# Designing a minibinder for an ABM domain-containing protein

The target is an ABM domain-containing protein from Actinomycetes.

Target sequence: MTVEYIRYRIAEPDRRTAFEKAYAAAASHLYAAPQCLAYELSRGVEEPERYVLRIEWSSVHDHEQGFRHGPHFPPFLAEIRPYAGDVEEMTHYERTLVVDKRRM

Starting binder sequence: SISLEEAERIARRLIRRARRVNPRKAREYERFLRRLRRRDPRLYREAVEGLESVVEDPSKALDVMVRLGKVLSSDEKAYFQNFVDSLLESLQ

Computed backbone of the complex, before any changes:
């Protein structure tokens, strides 16, 4: 399982509500994609102009070959395209065994 | 890196693609590329390579926009993003 982090800086305060709404719309295309297992957009506490999107993909292959070449990527891209220039970081991580599953 | 001469050949092909979708916008993209070439020939070549890579593999569109967005000015970013949009539309 691969986790993707996309970090944004939305410098203008009046763009932030529009950004969150754009991602709410884009999220429907992530939800429709079977390769996407989870997504979460978080706003910075210390730096409220900054956001991090966390996306869980079933695998790097499924993300890059499935989602990116599939029917849900173009409409997802269309929603977030106005904010592509605000991205500060876009990277993948492999999840380690250091996870908390104690909700049993 | 591609040569400046090769970049200009690629740029002409990309403009022809965009013109089929929207001739007015294609004139704006041509002016954008000309201005970029004058101010920063290395960045011009990078932008042209990025645009060509989107035509070759549309799945790279976000990566290309992020990379170029970090080095283009605000006005240039807007033209670049619109150019990417036109190229993606031309592939449909």
């Amino acid at each position: 399982m691969t986790v993707e982090y996309i970090r944004y800086r939305i410098a203008e305060p009046d763009r932030r509500t529009a950004f969150e709404k754009a991602y709410a719309a884009a999220a429907s295309h992530l939800y429709a994609a079977p390769q996407c297992l989870a997504y979460e957009l978080s706003r910075g506490v210390e730096e409220p102009e900054r956001y991090v999107l966390r996306i869980e993909w079933s695998s790097v292959h499924d993300h890059e070959q499935g989602f990116r070449h599939g029917p849900h990527f173009p409409p997802f891209l269309a929603e977030i395209r106005p904010y592509a220039g605000d991205v500060e970081e876009m990277t993948h991580y492999e999840r380690t065994l250091v996870v908390d599953k104690r909700r049993m | 890196s591609i040569s400046l001469e090769e970049a200009e050949r690629i740029a002409r092909r990309l403009i022809r693609r965009a013109r089929r979708v929207n001739p007015r916008k294609a004139r704006e993209y041509e002016r954008f590329l000309r201005r970029l070439r004058r101010r920063d020939p290395r960045l011009y070549r990078e932008a042209v390579e990025g645009l060509e890579s989107v035509v070759e593999d549309p799945s790279k569109a976000l990566d290309v926009m992020v990379r170029l967005g970090k080095v283009l000015s605000s006005d240039e970013k807007a033209y670049f993003q619109n150019f990417v949009d036109s190229l993606l539309e031309s592939l449909q």

All structures and binding outcomes here are computed, and only experiments could confirm them.

## Helices 4 and 5 and the scaffold behind them

Problem: The binder's Ser59, on helix 4, rests against target Arg68 and His69 and forms a backbone hydrogen bond with Arg68. What does S59K do?

Solution: The mutant is a poorer predicted binder, so the starting design remains the parent sequence. No reliable bound arrangement emerges. A long, positive lysine may be hard to accommodate beside the target's positive Arg68.

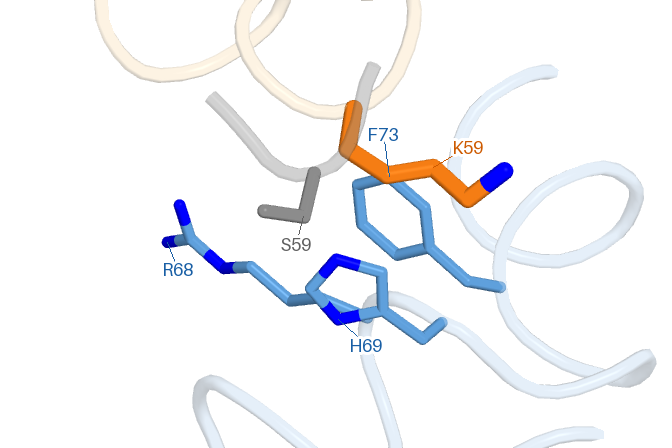
S59K beside target Arg68, His69 and Phe73, with the old side chain in gray, the new one in orange and target residues in blue. In every panel, a dashed line is a polar contact in that particular model; the text follows the consensus of the predictions, so the two can differ.

Problem: On binder helix 5, Asp85 lies against target Arg81 and forms a salt bridge with it. How does D85Q fare?

Solution: It gives a better predicted binder and becomes the parent sequence. Gln85 still touches target Arg81, adds contact with Ala78 and hydrogen bonds to the Pro74 backbone. Elsewhere, binder Ala61 meets target Phe73, while binder Ser59 leaves target His69. Glutamine's longer reach seems to be worth more here than aspartate's charge.

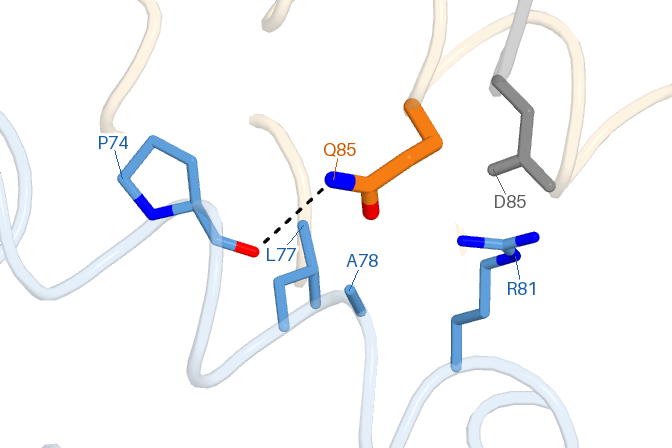
D85Q with target Pro74, Leu77, Ala78 and Arg81.

Problem: Binder Gln85 now touches target Ala78 and Arg81 and bonds to the Pro74 backbone. What happens when Q85M removes its amide?

Solution: Predicted binding is about the same, and the parent sequence keeps glutamine. Met85 lies against target Leu77, Ala78 and Arg81, and binder Gln81 gains a hydrogen bond to the target's Arg81 backbone. These gains may offset the lost bond.

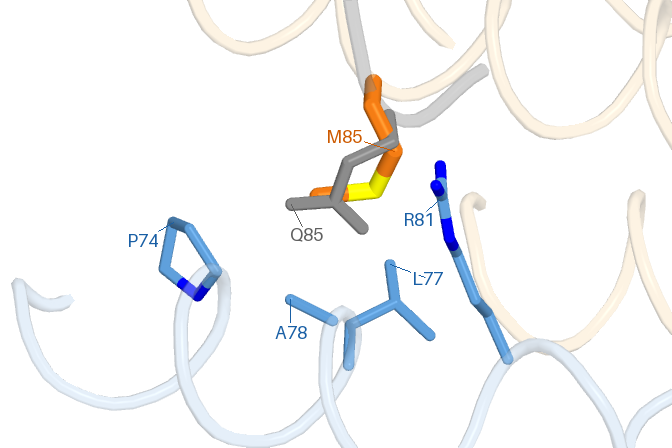
Q85M with target Pro74, Leu77, Ala78 and Arg81.

Problem: Ala7, on binder helix 1, makes no lasting contact with the target. Does A7S matter?

Solution: The mutant is a comparable predicted binder and is not kept. Ser7 has no lasting target contact either, which probably explains the indifference.

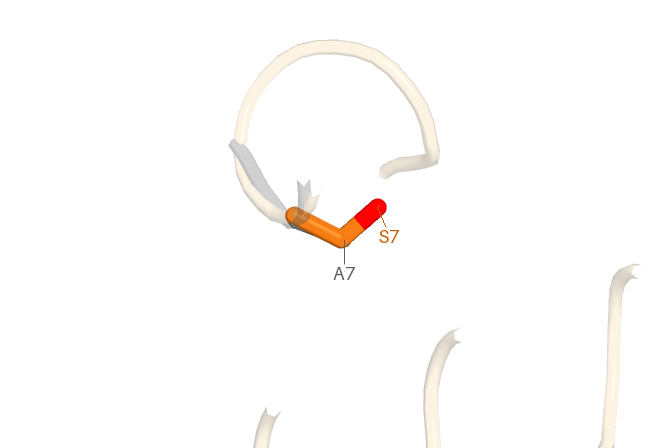
A7S, with no target residue near enough to draw.

## The middle and end of helix 4

Problem: Binder Lys70 hydrogen bonds to the backbone of target Val87. What follows from K70I?

Solution: A far poorer predicted binder results, with no dependable placement on the target, and Lys70 stays. Isoleucine's short, branched side chain cannot donate a hydrogen bond, so an anchor is probably lost.

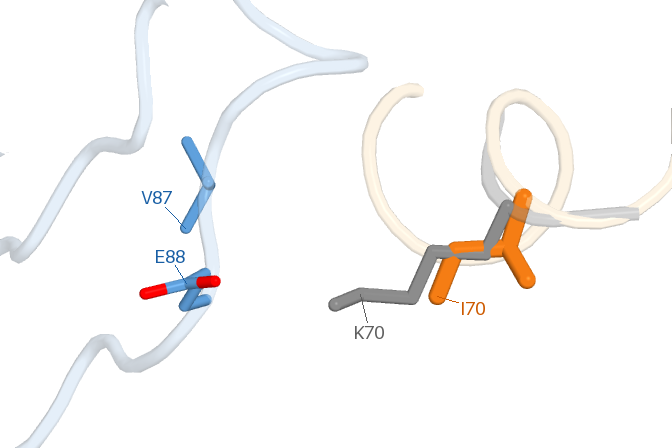
K70I near target Val87 and Glu88.

Problem: Binder Met65 lies across target Leu77, Arg81 and Ala84. How does M65I, an exchange of hydrophobic side chains, compare?

Solution: This mutant is a poorer predicted binder and is set aside. Ile65 touches target Leu77 and Ala84 but misses Arg81. Binder Ser59 gains contact with target Glu64, and binder Gln81 and Gln85 hydrogen bond to target Arg81, the former to its backbone. Those additions apparently cannot replace methionine's long, flexible fit.

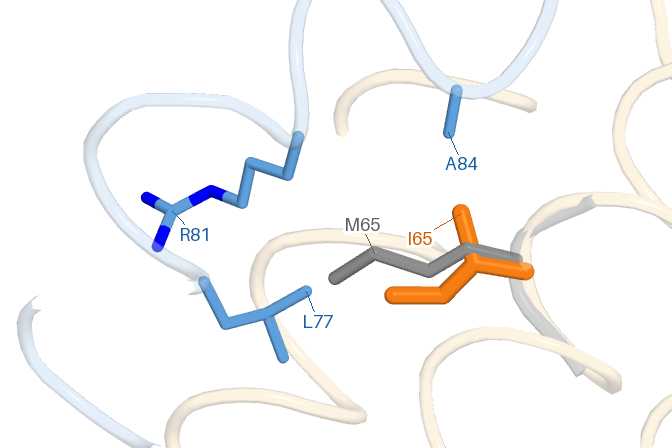
M65I against target Leu77, Arg81 and Ala84.

Problem: While binder Met65 covers target Leu77, Arg81 and Ala84, binder Gln81 only grazes target Arg81, Pro82, Ala84 and Gly85. What does M65Q+Q81F do?

Solution: The pair makes a much poorer predicted binder and is dropped. The complex is too uncertain to assign contacts. A polar amide at binder position 65 could be costly, but the two mutations are not separated here.

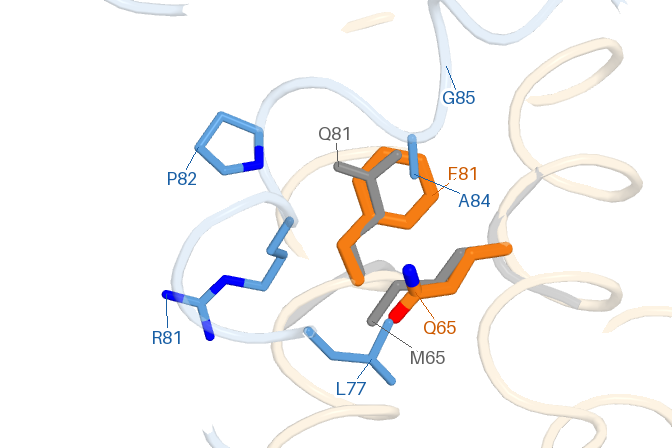
M65Q+Q81F with target Leu77, Arg81, Pro82, Ala84 and Gly85.

Problem: M65N changes only the methionine that covers target Leu77, Arg81 and Ala84. How does asparagine do there?

Solution: It yields a far poorer predicted binder with no trustworthy bound structure, so Met65 remains. Taken with the other mutants at this position, this suggests that the patch needs both length and nonpolar character, and asparagine offers neither.

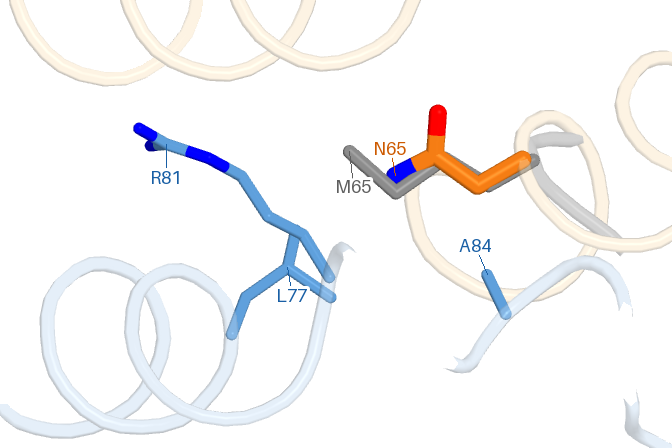
M65N with target Leu77, Arg81 and Ala84.

## Around the target's two arginines

Problem: Binder Asp63 forms a salt bridge with target Arg68, and binder Gln85 engages target Pro74, Ala78 and Arg81. What is the effect of D63E+Q85L?

Solution: The parent sequence stands, since this is a poorer predicted binder. Glu63 keeps the salt bridge and reaches target Met90. Leu85 touches target Leu77 and Ala78, but loses Arg81 and the Pro74 hydrogen bond. Binder Gln81 gains a bond to the target's Arg81 backbone. Leucine's missing arginine contact, which glutamine and methionine both make, may matter, although either mutation could be responsible.

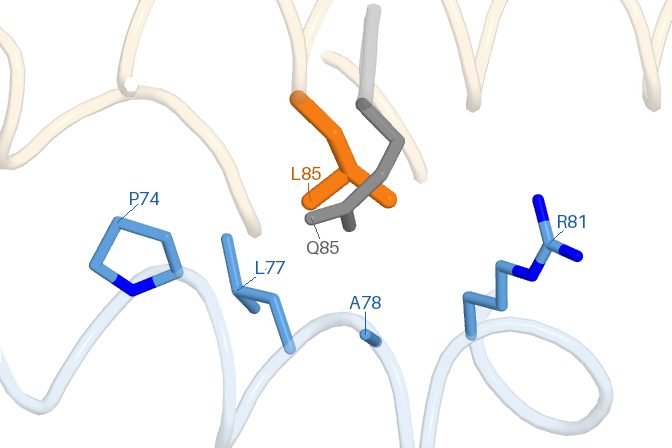
Q85L with target Pro74, Leu77, Ala78 and Arg81.

Problem: Binder Gln81 sits at the fringe of target Arg81, Pro82, Ala84 and Gly85. What does Q81L bring?

Solution: Predicted binding hardly moves, and the mutation is not adopted. Leu81 settles against target Arg81 and Ala84, binder Leu62 reaches target Phe73, and binder Gln85 bonds to target Arg81. However, binder Met65 loses target Ala84, so packing may be redistributed more than improved.

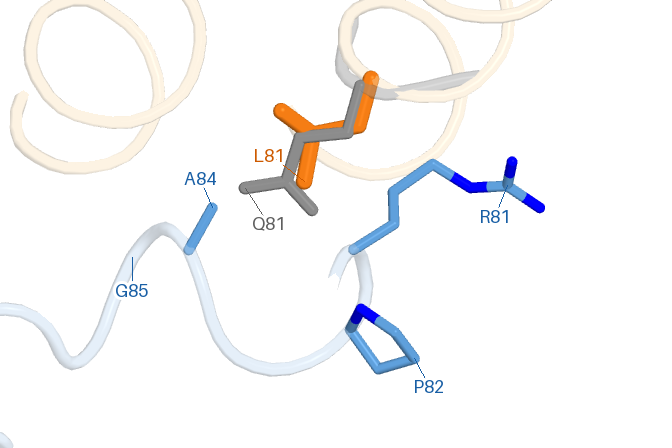
Q81L with target Arg81, Pro82, Ala84 and Gly85.

## The start of helix 4 and its loop

Problem: The binder's small Ala61 touches target Phe73. How does the interface respond to A61M?

Solution: The mutant is a poorer predicted binder and is discarded. The binder shifts, placing Met61 on target Leu77, Arg81 and Ala84. Binder Ser59, Leu62 and Val66 gain target Phe73, Ala84 and Glu89, respectively. But binder Ser59 loses its bond to target Arg68, and binder Leu62 and Met65 both leave target Leu77. The larger side chain appears to displace its neighbours.

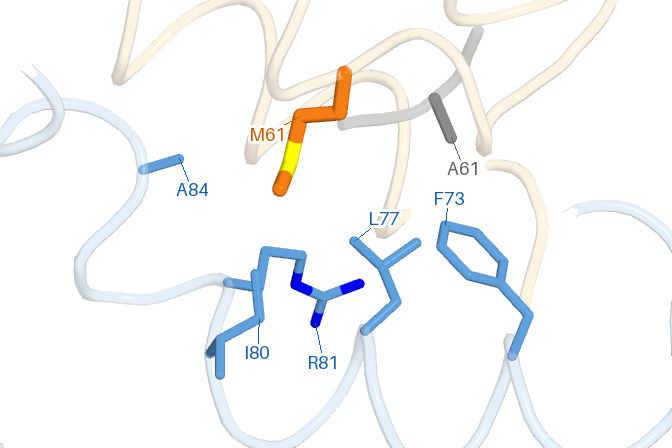
A61M with target Phe73, Leu77, Ile80, Arg81 and Ala84.

Problem: A61V adds less bulk where binder Ala61 meets target Phe73. What is the result?

Solution: Valine makes a far poorer predicted binder, without a convincing docked position, so alanine stays. Valine branches close to the backbone and may be unable to bend away as methionine can. It also favors helices less than alanine does.

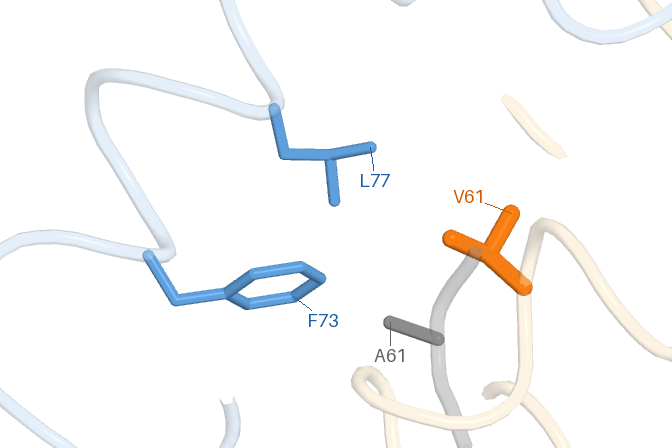
A61V beside target Phe73 and Leu77.

Problem: Asp57, in the binder's loop, hydrogen bonds to target His69, while binder Pro58 brushes target Arg68, His69 and Phe73. What about D57A+P58I?

Solution: This is a much poorer predicted binder and is not carried forward. Its placement is unresolved. Losing the hydrogen bond could hurt, as could losing a proline that shapes the start of the helix, and the pair cannot tell these apart.

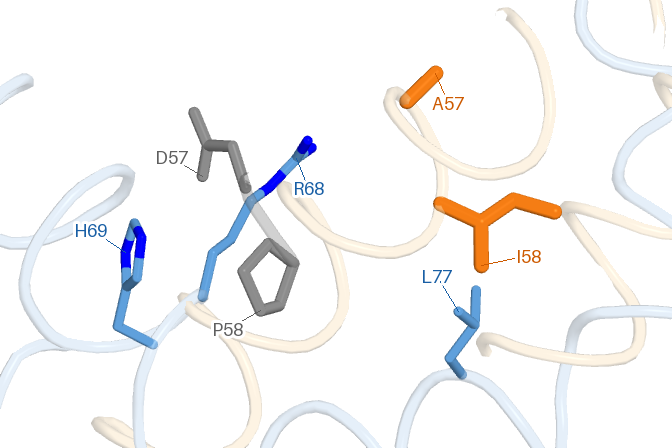
D57A+P58I laid onto the parent sequence's pose, with target Arg68, His69 and Leu77.

## The rim of the interface

Problem: Binder Gln81 still only skims target Arg81, Pro82, Ala84 and Gly85. How does Q81Y compare?

Solution: Tyrosine gives a better predicted binder and joins the parent sequence. Tyr81 lies on target Arg81 and Ala84 and hydrogen bonds to the Gly85 backbone. Binder Lys70 also bonds to that backbone, binder Gln85 bonds to target Arg81, and binder Ser59 touches target Glu64. Since leucine reaches the same two packing partners without benefit, the broad ring and its hydroxyl probably make the difference.

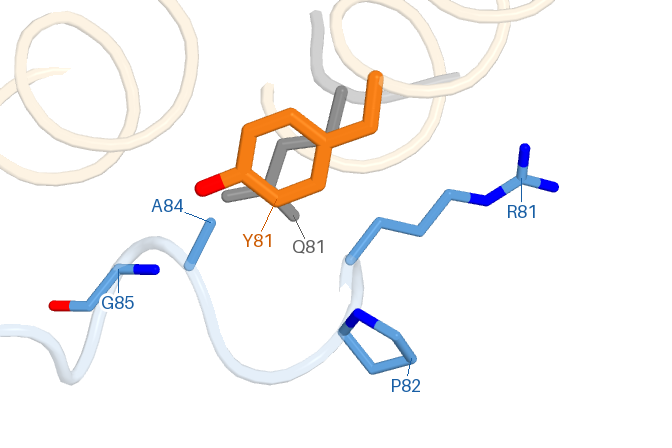
Q81Y with target Arg81, Pro82, Ala84 and Gly85.

Problem: Binder Val66 contacts target Ala84 and Val87, and binder Lys70 bonds to the backbones of target Gly85 and Val87. What does V66L+K70Y do?

Solution: A far poorer predicted binder comes out, with no credible complex, and neither mutation is kept. Leucine may crowd a snug site, or tyrosine may fail to reproduce lysine's hydrogen bonds.

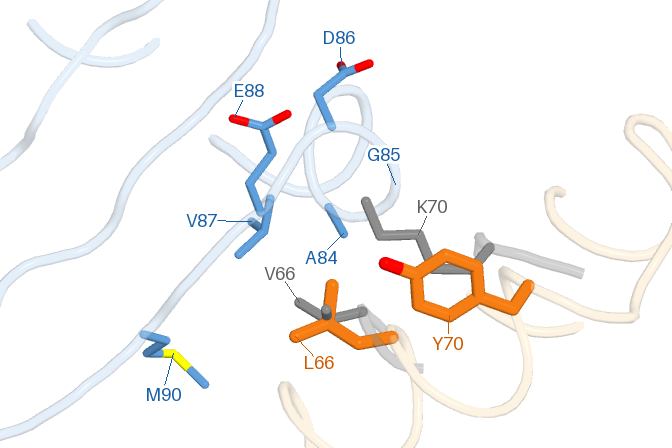
V66L+K70Y with target Ala84 through Glu88 and Met90.

Problem: Binder Ser59 touches target Glu64 and Arg68, with a backbone hydrogen bond to the latter. Binder Asn82 hydrogen bonds to target Arg81. How does S59G+N82D fare?

Solution: The mutant is a better predicted binder, and both mutations enter the parent sequence. Gly59 keeps the backbone bond, which needs no side chain, and Asp82 forms a salt bridge with target Arg81. Binder Leu62 gains target Phe73, while binder Pro58, Asp63 and Gln85 lose their links to target His69, Met90 and Pro74, respectively. The new charge pair is a plausible contributor, but neither mutation is tested alone.

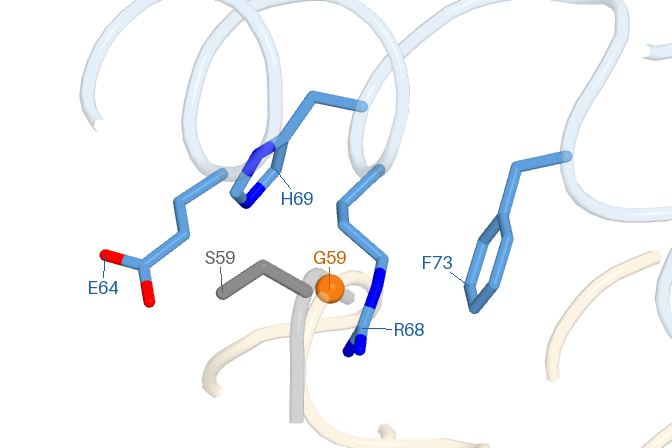
S59G with target Glu64, Arg68, His69 and Phe73.

## The hydrophobic centre and its flanks

Problem: Binder Leu62 sits among target Arg68, Phe73, Leu77 and Met90. What happens with L62W?

Solution: It makes a better predicted binder, which becomes the parent sequence. Trp62 keeps those partners and extends to target Ile80, Ala84 and Val87. Binder Gln85 regains hydrogen bonds to target Arg81 and the Pro74 backbone, and binder Leu88 meets target Phe73. The large indole ring likely fills hydrophobic space that leucine leaves empty.

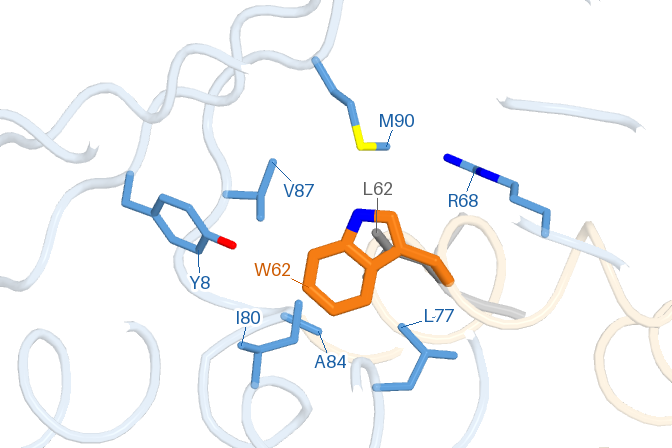
L62W among target Tyr8, Arg68, Leu77, Ile80, Ala84, Val87 and Met90.

Problem: With Trp62 in place, binder Lys70 still bonds to the backbones of target Gly85 and Val87. What does K70V do in this setting?

Solution: The mutant is a poorer predicted binder, so lysine is retained. Val70 scarcely reaches target Gly85, and binder Gln92 loses its hydrogen bond to the target's Gly70 backbone. As with isoleucine, a short nonpolar side chain seems ill suited to exposed backbone oxygens.

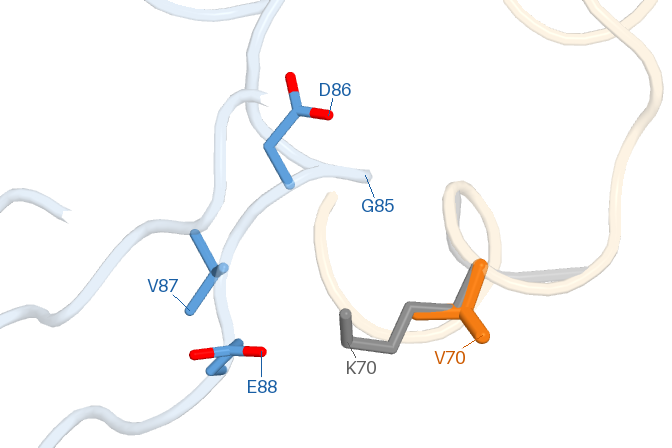
K70V near target Gly85, Asp86, Val87 and Glu88.

Problem: Binder Leu88 rests on target Phe73, Pro74 and Leu77, while binder Glu89 just grazes that proline. What comes of L88W+E89F?

Solution: Together they give a poorer predicted binder, and the parent sequence is unchanged. Trp88 contacts target His69, Phe73 and Pro74 but not Leu77, and binder Phe89 lies on target Pro74. Further along helix 5, Tyr81 loses target Ala84 and its bond to Gly85, and binder Gln85 loses target Ala78. The added bulk may ease the helix away from these partners, though each mutation's share is unknown.

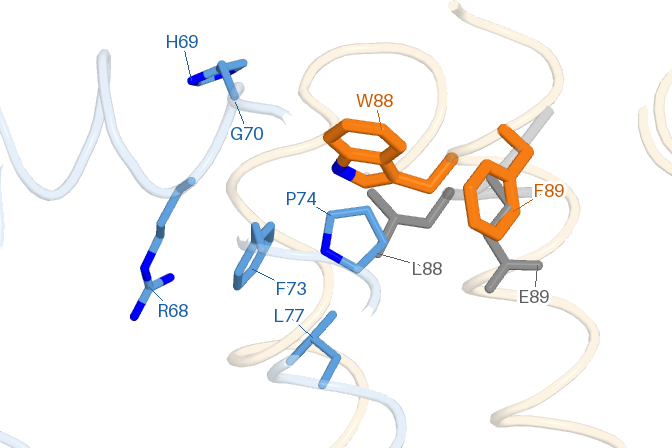
L88W+E89F with target Arg68, His69, Gly70, Phe73, Pro74 and Leu77.

## The whole interface

The best design carries S59G+L62W+Q81Y+N82D+D85Q. It is a far better predicted binder than the starting design, and its interface is modelled with confidence.

Final binder sequence: SISLEEAERIARRLIRRARRVNPRKAREYERFLRRLRRRDPRLYREAVEGLESVVEDPGKAWDVMVRLGKVLSSDEKAYFYDFVQSLLESLQ

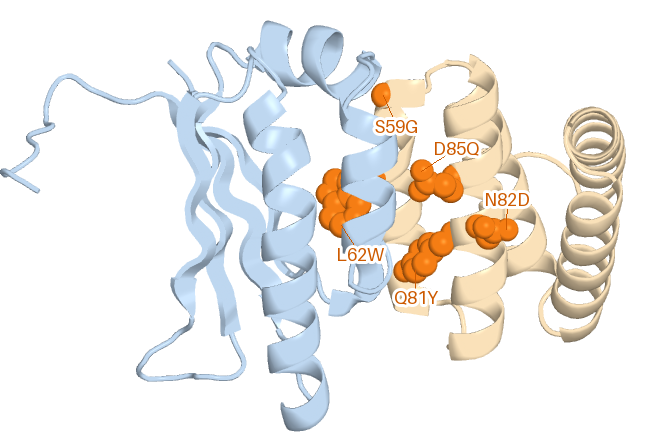
The final complex, with the target in pale blue, the binder in pale orange and side chains that differ from the start as orange spheres.

The predictions favor a hydrophobic centre on binder helix 4. A large aromatic Trp62 spans the target surface around Phe73, Leu77, Ile80, Val87 and Met90. Beside it, the binder does best with a long, flexible Met65 over target Leu77 and Arg81 and a small Ala61 against target Phe73, while binder Val66 covers target Ala84 and Val87.

Around that centre, they favor polar groups matched to the target's charges and exposed backbone. Binder Asp63 and Asp82 pair with target Arg68 and Arg81, binder Asp57 bonds to target His69, and binder Gly59 holds target Arg68 through a backbone bond. Long hydrogen bond donors, the binder's Lys70, Tyr81, Gln85 and Gln92, reach the target backbone, although methionine does about as well at position 85. Binder Leu88 completes the packing on target Phase73's side of the site, next to Pro74 and Leu77.

The predictions argue against lysine at binder position 59, enlarging Ala61, shortening Met65 or making it polar, and replacing Lys70 with a branched hydrophobic residue. They also disfavor D57A+P58I, D63E+Q85L, V66L+K70Y and L88W+E89F, although that evidence applies only to the pairs. Added bulk appears to help where it fills free space and leaves the neighbouring contacts intact.